# Shaping a minibinder against a bacterial cyclic-AMP phosphodiesterase

The surface this binder covers is mostly loops, with short stretches of helix alongside. It belongs to a bacterial 3',5'-cyclic-AMP phosphodiesterase, and it mixes acidic side chains, histidines, arginines and nonpolar patches. The binder is a helical protein of 93 residues that meets it mainly through its second helix.

Target sequence: MSHQAIATAHPLQPLPPGAFRILQITDSHLYADPHGCLAGINTLQSFQAVLEQARALPAEMILATGDLVHDASPEGYQRVRDAFAALGLPVYCLPGNHDLPAVMSRCLDRDGITSPKLVSHGDWAIFLLDSTIPGEEGGRLAEEELDRLEQGLEQNPGKHALICLHHHPVPVGSAWMDRMALENPERFFGLLQRFPNVRGILWGHIHQTYDATYRDMRLMGSPSTCIQFTPRVDHFAIDNEPPGMRWLELFPDGRIRTGVQRLQRMPLGLDLSSVGY

Starting binder sequence: MEGLDELIKRLEKVEATGDIREIVRVFNFGYNKLLSVKEALNFAEREGKVSPEEMEELKKELRETILDVDERLKKYPDENIKKIREKVKSLLN

Structure prediction before any mutation:
């Protein structure tokens, strides 16, 4: 698996005809309490700061790839809705290990925010998978989810496919984080390799930038809108990197351009000595 | 309730490792899961989707799980565990 150094790519303005931009905004960890904090960071304020930067970057949609609400509260999901609504873009969500999928589904299916399994746009099919296991930090793609993915890929052979899930399907080099990865990556990749139109896999969860190529697929993990995890360490550690988001530019020929945009300044209050999230 | 049995199994497994840093991290996740279940029950009660009798049984199950987690945390002198324990106990209110 090849891994490249952090790219200095910038979003194209304007995009060529037929290409479009997606924003991935992930791991916001909001609370019922608007003053809720992780590692000293007010997660709502941090999320709003990232969204303010997102306003300057024209896009067709937002992919919200899980851990939207830390306490899984209806009020927290309302805050997600309110913040995203101000952008005026469709938002497509999938759950993370801190979300309760039933509560999330009931709270988010309005105001331009939905949780579909498949979004078609231009020459692309975008699949949003539920990799959650009740009561667990790690993930798994149930056979029903894999069957649905397979059927969707079979029904869209003329489109390029982007596969989205919360849990990382490859090791990222942190022992503590890799113990809560996707449990059945062999089943997942075994399915995907049968479909040459799969161009990329996108995930949250890891609170850090990850960019690699596996065969002809881009592998993309992204920073959180609040706190970041130190890469390649054996035990939990908070990184001193600003909150951010990922942009993706999807082309008619199946190419992906992508990069991470972070806040220019760290939010006040970060506690690097935190021992869990 | 969704995920509580799995959570207890996870907590038992991490305690067996004797790795205090992992115990702290996993119990902090446990606290967050308990909080999430509490918020979900409050939501269901406000919406009237669960009978009063069923709601009392669910609240009892949650309370018993919170007490189990608190009891497990008592045995660790670690200062971070004491902080988690205070958060867990606050869920009983």
């Amino acid at each position: 698996m090849s891994h490249q150094a952090i790219a200095t790519a910038h979003p194209l303005q304007p995009l060529p005809p037929g290409a479009f931009r997606i924003l991935q905004i992930t791991d916001s960890h909001l609370y019922a309490d608007p003053h809720g904090c992780l590692a000293g960071i007010n997660t709502l304020q941090s999320f709003q700061a990232v969204l303010e930067q997102a306003r300057a970057l024209p896009a067709e949609m937002i992919l919200a790839t899980g851990d939207l609400v830390h306490d899984a509260s209806p009020e927290g999901y309302q805050r997600v809705r309110d913040a995203f609504a101000a952008l005026g873009l469709p938002v497509y969500c999938l759950p993370g290990n801190h979300d309760l999928p039933a509560v999330m589904s009931r709270c988010l299916d309005r105001d331009g925010i939905t949780s579909p399994k498949l979004v078609s746009h231009g020459d692309w099919a975008i699949f949003l998978l539920d990799s959650t296991i009740p009561g667990e930090e790690g993930g798994r793609l149930a056979e029903e989810e894999l069957d649905r993915l397979e059927q969707g890929l079979e029904q869209n052979p003329g489109k390029h496919a982007l596969i989205c899930l919360h849990h990382h399907p490859v090791p990222v080099g942190s022992a503590w984080m890799d113990r809560m990865a996707l449990e059945n990556p062999e089943r997942f990749f075994g399915l995907l390799q049968r479909f040459p139109n799969v161009r990329g896999i996108l995930w949250g969860h890891i609170h850090q930038t990850y960019d690699a190529t596996y065969r002809d697929m881009r592998l993309m993990g992204s920073p959180s809108t609040c706190i970041q995890f130190t890469p390649r360490v054996d035990h939990f550690a908070i990184d001193n990197e600003p909150p951010g988001m990922r942009w993706l530019e999807l082309f008619p020929d199946g190419r992906i351009r992508t990069g991470v945009q972070r806040l220019q300044r760290m939010p006040l209050g970060l506690d690097l000595s935190s021992v869990g999230y | 309730m969704e995920g509580l049995d799995e959570l207890i199994k996870r907590l038992e497994k991490v305690e067996a490792t004797g790795d205090i840093r992992e115990i702290v991290r996993v119990f902090n996740f446990g606290y967050n899961k308990l909080l999430s279940v509490k918020e979900a029950l409050n939501f269901a009660e406000r919406e009237g989707k669960v009978s009063p009798e069923e709601m009392e049984e669910l609240k009892k199950e949650l309370r018993e799980t919170i007490l189990d987690v608190d009891e497990r945390l008592k045995k660790y002198p670690d200062e971070n565990i004491k902080k988690i324990r205070e958060k867990v106990k606050s869920l009983l209110n």

All structures and binding effects here are computed rather than measured, so they may be mistaken. Each candidate adds a mutation to the running best, initially the starting binder, and is compared with it.

1. Q: What does Glu6Asn do in the binder's first helix? A: It is predicted to improve binding greatly. The glutamate only grazes the target loop of Pro134, Gly135 and Glu136, whereas asparagine hydrogen-bonds to the Pro134 backbone and rests against Gly135 and Glu136. A short, neutral amide probably suits this acidic loop because it can donate a hydrogen bond without bringing more negative charge. Asn6 is carried forward.

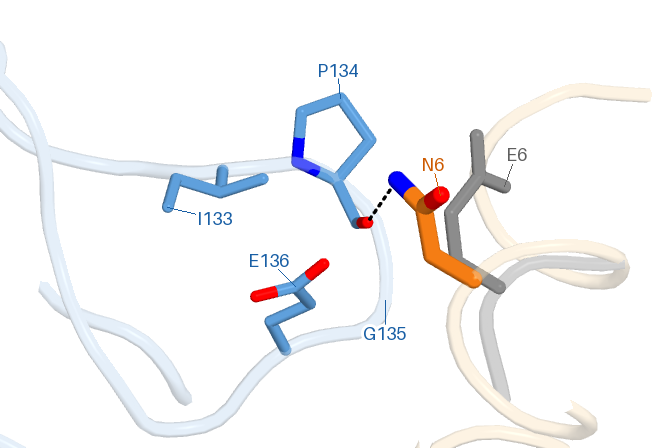
Glu6Asn, with the old side chain in gray, the new one in orange, and target residues Ile133, Pro134, Gly135 and Glu136 in blue. Throughout, dashed lines are the polar contacts of just the one model drawn; the text counts only contacts that most of the models share.

2. Q: How does Glu47Leu fare, near the end of the second helix? A: Predicted affinity is about the same. The glutamate forms a salt bridge with the target's Arg106, and leucine lies against that arginine instead. Nonpolar contact may compensate for the lost charge pair, or the pair may contribute little. The running best keeps Glu47.

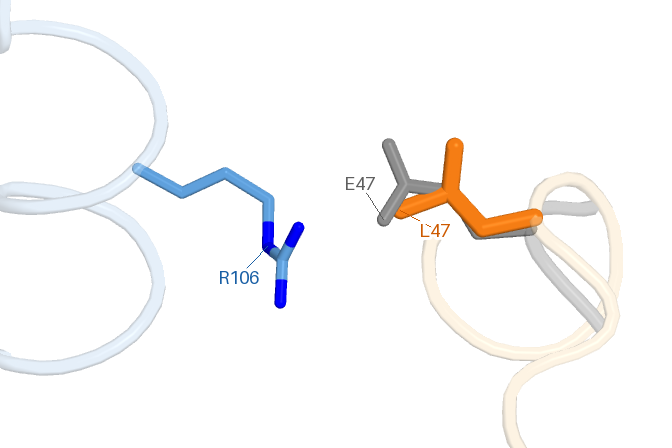
Glu47Leu beside the target's Arg106.

3. Q: What about Arg46Lys, which swaps one positive side chain for another? A: Predicted binding hardly changes. In the running best, the arginine only brushes the target's Pro74 and Glu75, although it pairs with Glu75 in the starting model. Lysine makes no lasting contact, but there seems to be little to lose here. Arg46 stays.

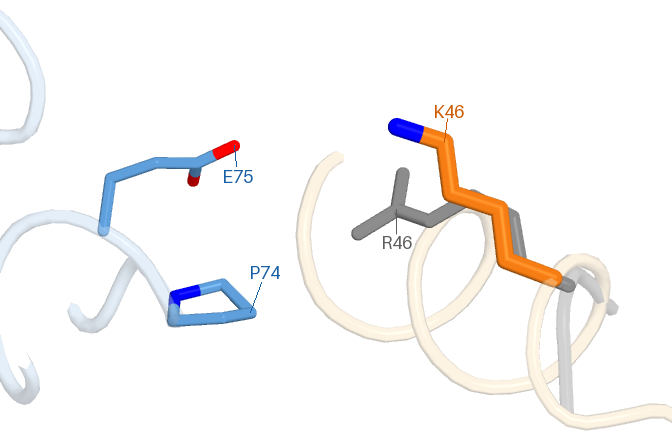
Arg46Lys with target residues Pro74 and Glu75.

4. Q: What follows from Arg21Leu, early in the second helix? A: Predicted affinity holds steady. Both arginine and leucine sit against the target's His235, which suggests that a hydrocarbon surface can serve this contact without a positive charge. The mutation is not kept.

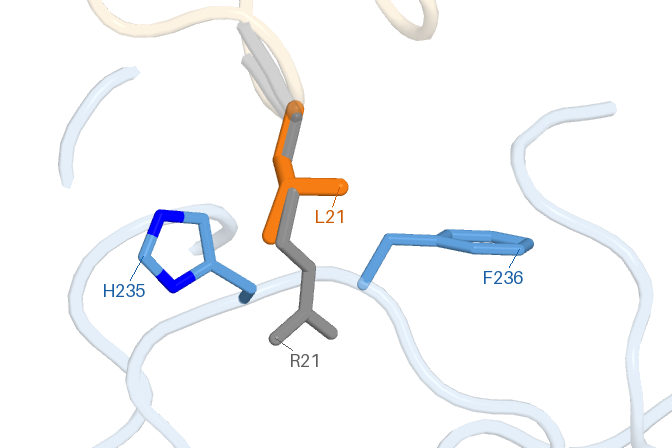
Arg21Leu near the target's His235 and Phe236.

5. Q: What happens next door with Glu22Trp? A: Predicted affinity falls sharply. The glutamate lies along the target's Arg179 and forms a salt bridge with it. With tryptophan, the binder cannot be placed reliably on the target, so its new contacts are unknown. Losing the charge pair is a plausible cause, and the added bulk may contribute. Glu22 remains.

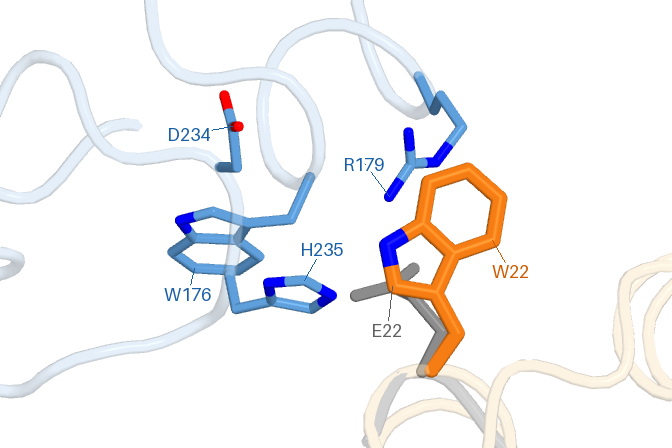
Glu22Trp, overlaid on the running best's pose, with target residues Trp176, Arg179, Asp234 and His235.

6. Q: How does the second helix take Phe43Asn? A: This mutation is predicted to impair binding severely. The phenylalanine ring nestles against the target's Pro74, Val103, Arg106 and Cys107, while asparagine only skims Pro74 and Arg106. The binder's Asn32 also loses its hydrogen bond to the backbone of the target's Tyr277. A small polar group probably cannot cover this largely nonpolar patch, and the candidate is set aside.

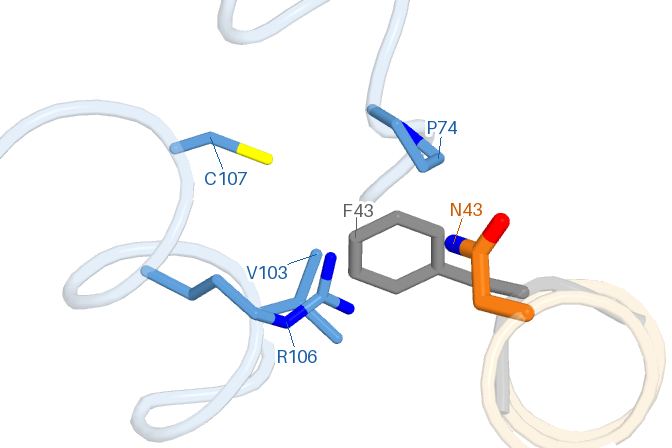
Phe43Asn among the target's Pro74, Val103, Arg106 and Cys107.

7. Q: And Phe43Ser at the same position? A: Predicted affinity decreases. Of the ring's contacts, serine retains only a faint touch on the target's Pro74, again pointing to a need for a large nonpolar side chain. The contacts at this position do not explain why serine costs less than asparagine. Phe43 stays.

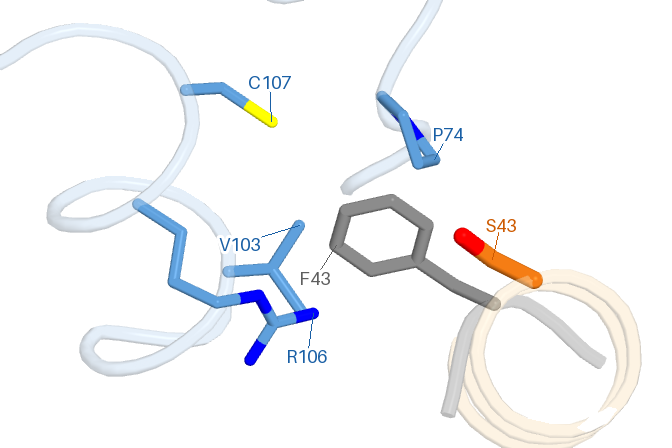
Phe43Ser with target residues Pro74, Val103, Arg106 and Cys107.

8. Q: What does Asn80Tyr do in the fourth helix? A: It is predicted to impair binding. Asparagine rests on the target's Val275, but tyrosine, despite its size, finds no consistent contact with the target. The ring may not fit where the shorter side chain sits, so its extra surface goes unused. Asn80 is retained.

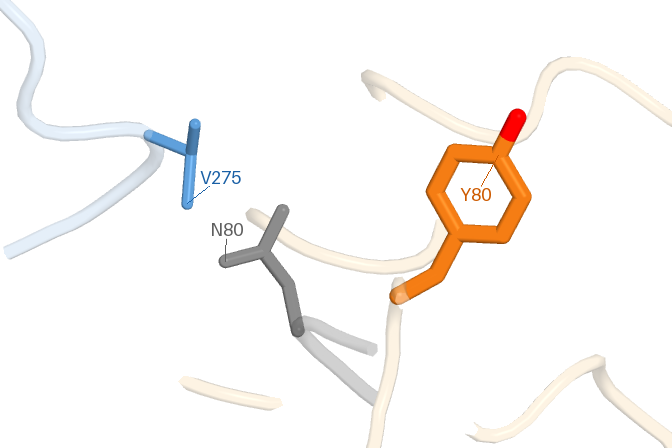
Asn80Tyr and the target's Val275.

9. Q: What is the effect of Glu22Asn? A: Predicted affinity decreases steeply. The salt bridge to the target's Arg179 disappears, leaving only glancing contact with that residue and Trp176. The binder's Asp19 also loses its hydrogen bond to the target's His235. Since both a bulky and a small neutral replacement fare badly, glutamate's charge and reach probably matter. The running best keeps it.

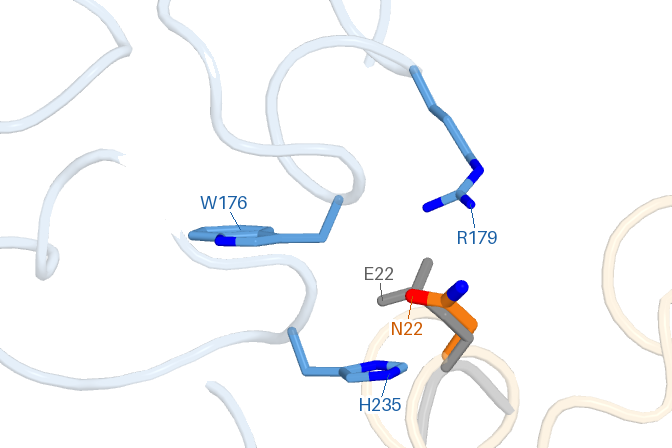
Glu22Asn near target residues Trp176, Arg179 and His235.

10. Q: How does Ser36Leu fare, midway along the second helix? A: Predicted affinity falls a long way. Serine hydrogen-bonds to the backbone of the target's Asp71 and touches Leu100; leucine instead presses against the target's Asp71, Ala72 and His98. Elsewhere, the binder's Asn6 and Asp19 lose their hydrogen bonds, and its Arg25 leaves the target's Phe236 and comes near the similarly charged Arg179. Such scattered changes suggest that the larger side chain shifts the whole binder. Ser36 stays.

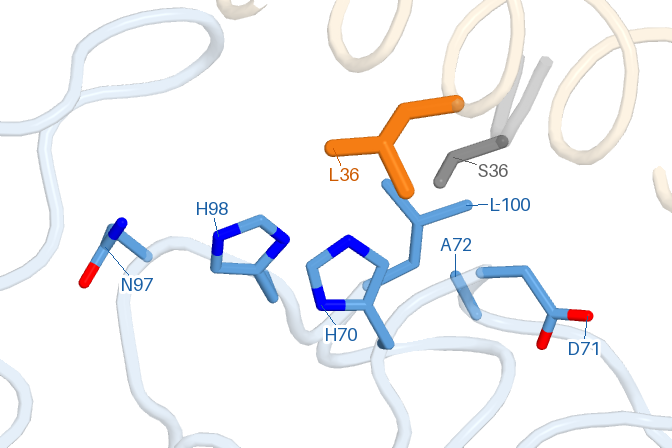
Ser36Leu with the target's His70, Asp71, Ala72, Asn97, His98 and Leu100.

11. Q: What comes of Lys49Gln, in the loop after the second helix? A: Predicted binding is essentially unchanged. Lysine puts a positive charge close to the target's Arg106, while neutral glutamine simply leans on that arginine. Removing the apparent repulsion brings no clear gain, perhaps because a flexible loop residue tolerates it easily. The mutation is not carried forward.

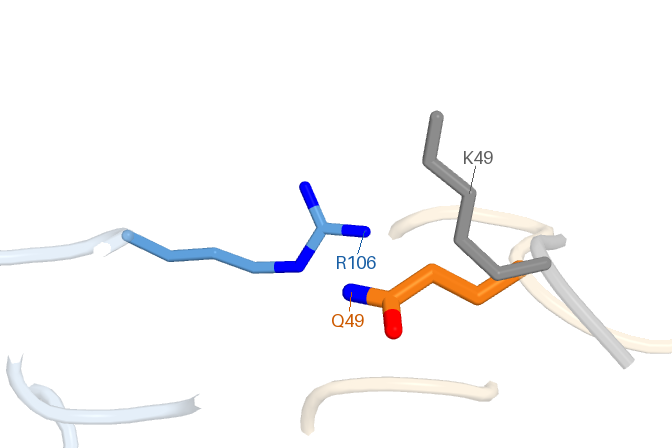
Lys49Gln beside the target's Arg106.

12. Q: What happens with Ser36Arg? A: It is predicted to impair binding greatly. Arginine contacts the target's Asp71, Ala72 and His98 and hydrogen-bonds to His98, but gives up serine's bond to the Asp71 backbone. The binder's Asn6, Asp19 and Arg25 are disturbed just as with leucine, and its Glu39 now sits near the target's negative Asp71. Similar damage from such different side chains suggests that size is the problem. Serine is kept.

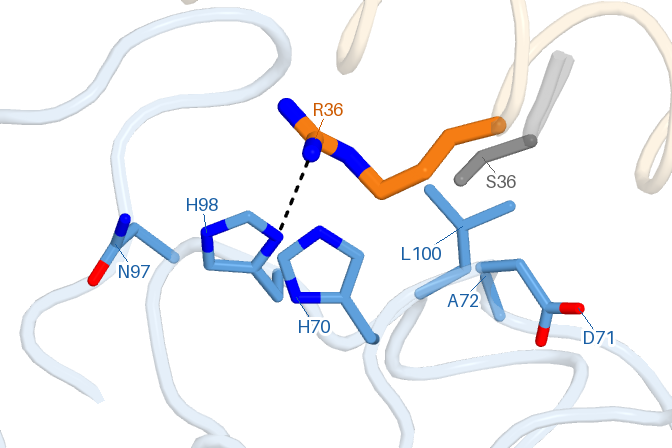
Ser36Arg among target residues His70, Asp71, Ala72, Asn97, His98 and Leu100.

13. Q: What about Lys33Tyr, one helical turn earlier? A: Predicted affinity rises. Lysine hydrogen-bonds to the backbone of the target's Asn97 and lies against Gly135, and tyrosine keeps only the Gly135 contact. A flat ring may cover the exposed backbone at a glycine better than a flexible chain does, but the contacts alone do not explain the gain. Tyr33 joins Asn6 in the running best.

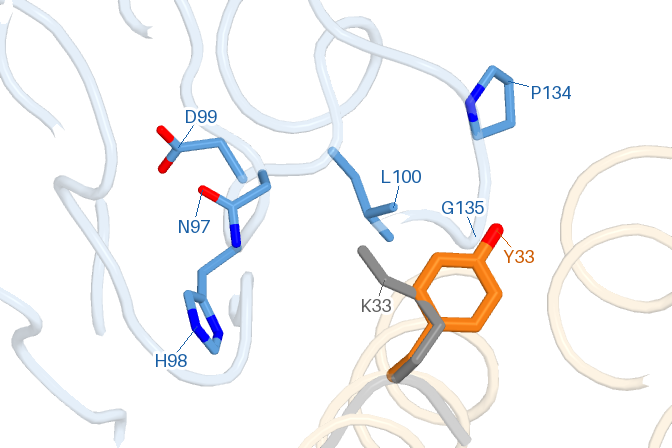
Lys33Tyr with the target's Asn97, His98, Asp99, Leu100, Pro134 and Gly135.

14. Q: How does the first helix respond to Asn6Lys? A: Predicted affinity falls. Lysine touches the target's Ile133 and Glu136, but loses the hydrogen bond to the Pro134 backbone and the contact with Gly135. The binder's Phe29 also parts from the target's His98. Although the loop is acidic, asparagine outranks long side chains of either charge, so its fit to the backbone seems to matter most. Asn6 remains.

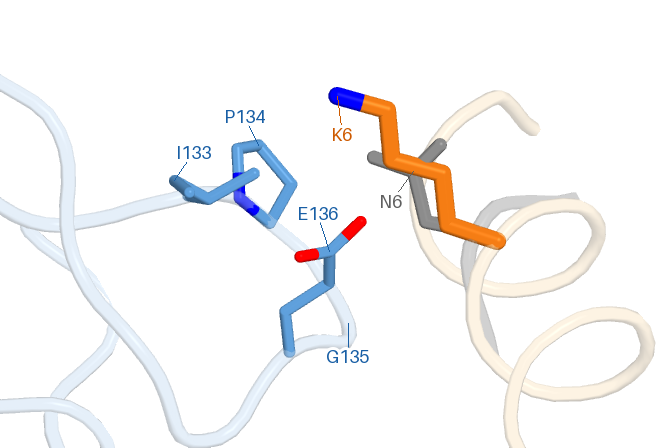
Asn6Lys next to target residues Ile133, Pro134, Gly135 and Glu136.

15. Q: What does Arg10Gln do, further along that helix? A: It leaves predicted affinity roughly level. Arginine forms a salt bridge with the target's Glu137, whereas glutamine only grazes Gly135 and Glu136. The binder's Arg21 also loses a hydrogen bond to the target's His235. The lost salt bridge may be tolerated because the binder's Arg25 pairs with Glu137 too. Arg10 stays.

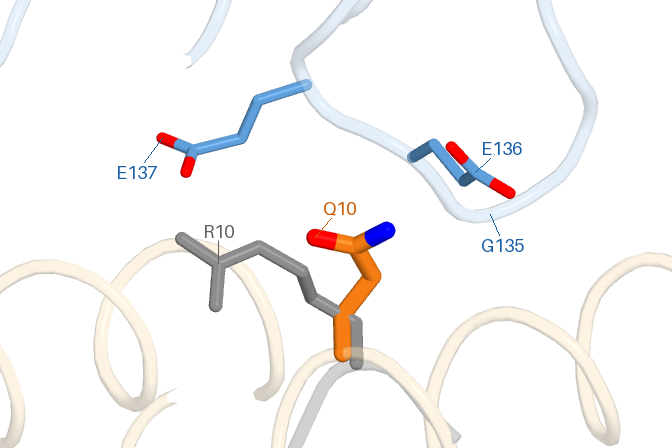
Arg10Gln with the target's Gly135, Glu136 and Glu137.

16. Q: What does the charge reversal Lys49Glu bring? A: There is no appreciable change in predicted binding. Glutamate turns the like-charge encounter with the target's Arg106 into a salt bridge, which looks attractive on paper. Yet positive, neutral and negative residues all perform similarly here, possibly because water screens the interaction. The running best retains Lys49.

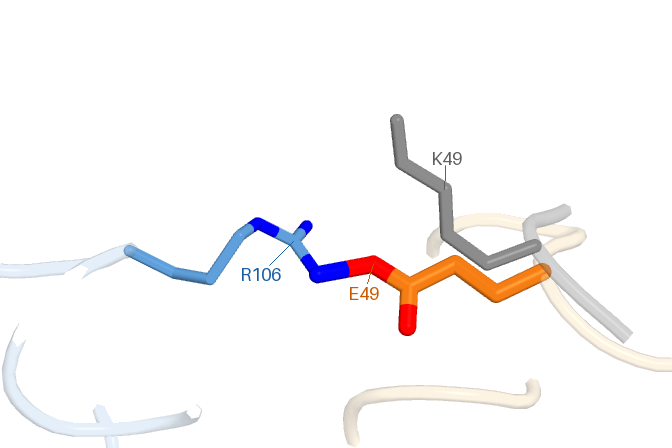
Lys49Glu and the target's Arg106.

17. Q: How does Glu2Asp fare, near the binder's amino terminus? A: Predicted affinity stays about where it was. Glutamate scarcely reaches the target's Pro134, and the shorter aspartate has no persistent contact. This position appears to lie at the fringe of the interface, and the mutation is not kept.

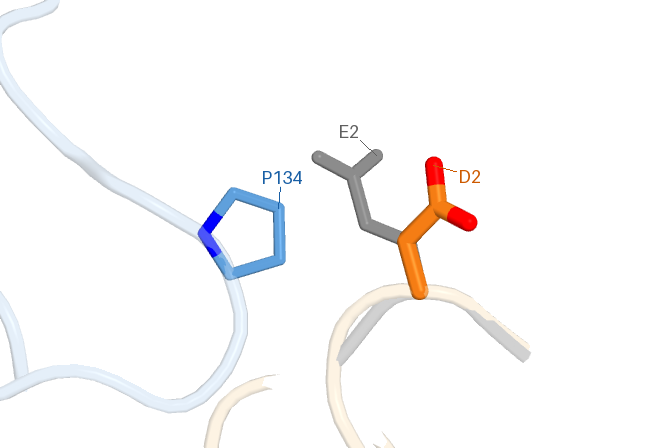
Glu2Asp with the target's Pro134.

The best design overall is Glu6Asn/Lys33Tyr. It is predicted to bind far better than the starting binder, and its interface is modelled with confidence.

Final binder sequence: MEGLDNLIKRLEKVEATGDIREIVRVFNFGYNYLLSVKEALNFAEREGKVSPEEMEELKKELRETILDVDERLKKYPDENIKKIREKVKSLLN

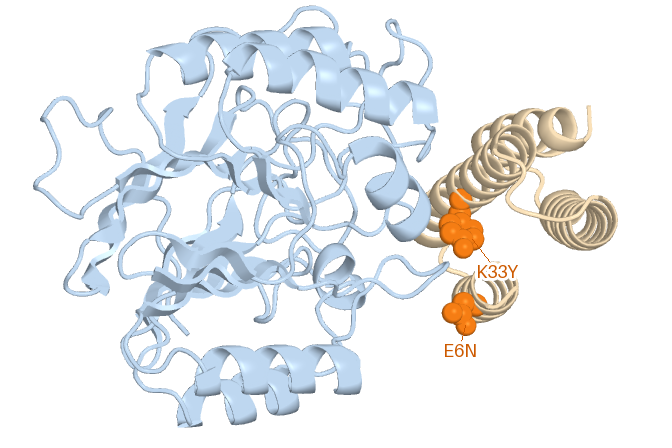
The whole final complex, with the target in pale blue, the binder in pale orange and the Glu6Asn/Lys33Tyr side chains as orange spheres.

For this target, the predictions favor a long helix held at well-spaced positions. Binder position 22 wants a glutamate that reaches the target's Arg179. Position 36 wants a small side chain, serine here, that hydrogen-bonds to the backbone of the target's Asp71. Position 43 wants a large nonpolar group such as phenylalanine over the target's Pro74, Val103, Arg106 and Cys107. Between them, the binder's Arg25, Phe29 and Asn32 also line the modelled interface, though no candidate tests them directly.

Around that core, the predictions favor asparagine at binder position 6, bonded to the backbone of the target's Pro134, and tyrosine at position 33, against the target's Gly135. Binder positions 2, 10, 21, 46, 47 and 49 tolerate the replacements tried, even when a salt bridge is made or broken. The changes to avoid, as modelled, are neutralizing position 22, enlarging position 36, putting a small polar residue at 43, placing a bulky ring at 80, and using a long charged side chain at 6.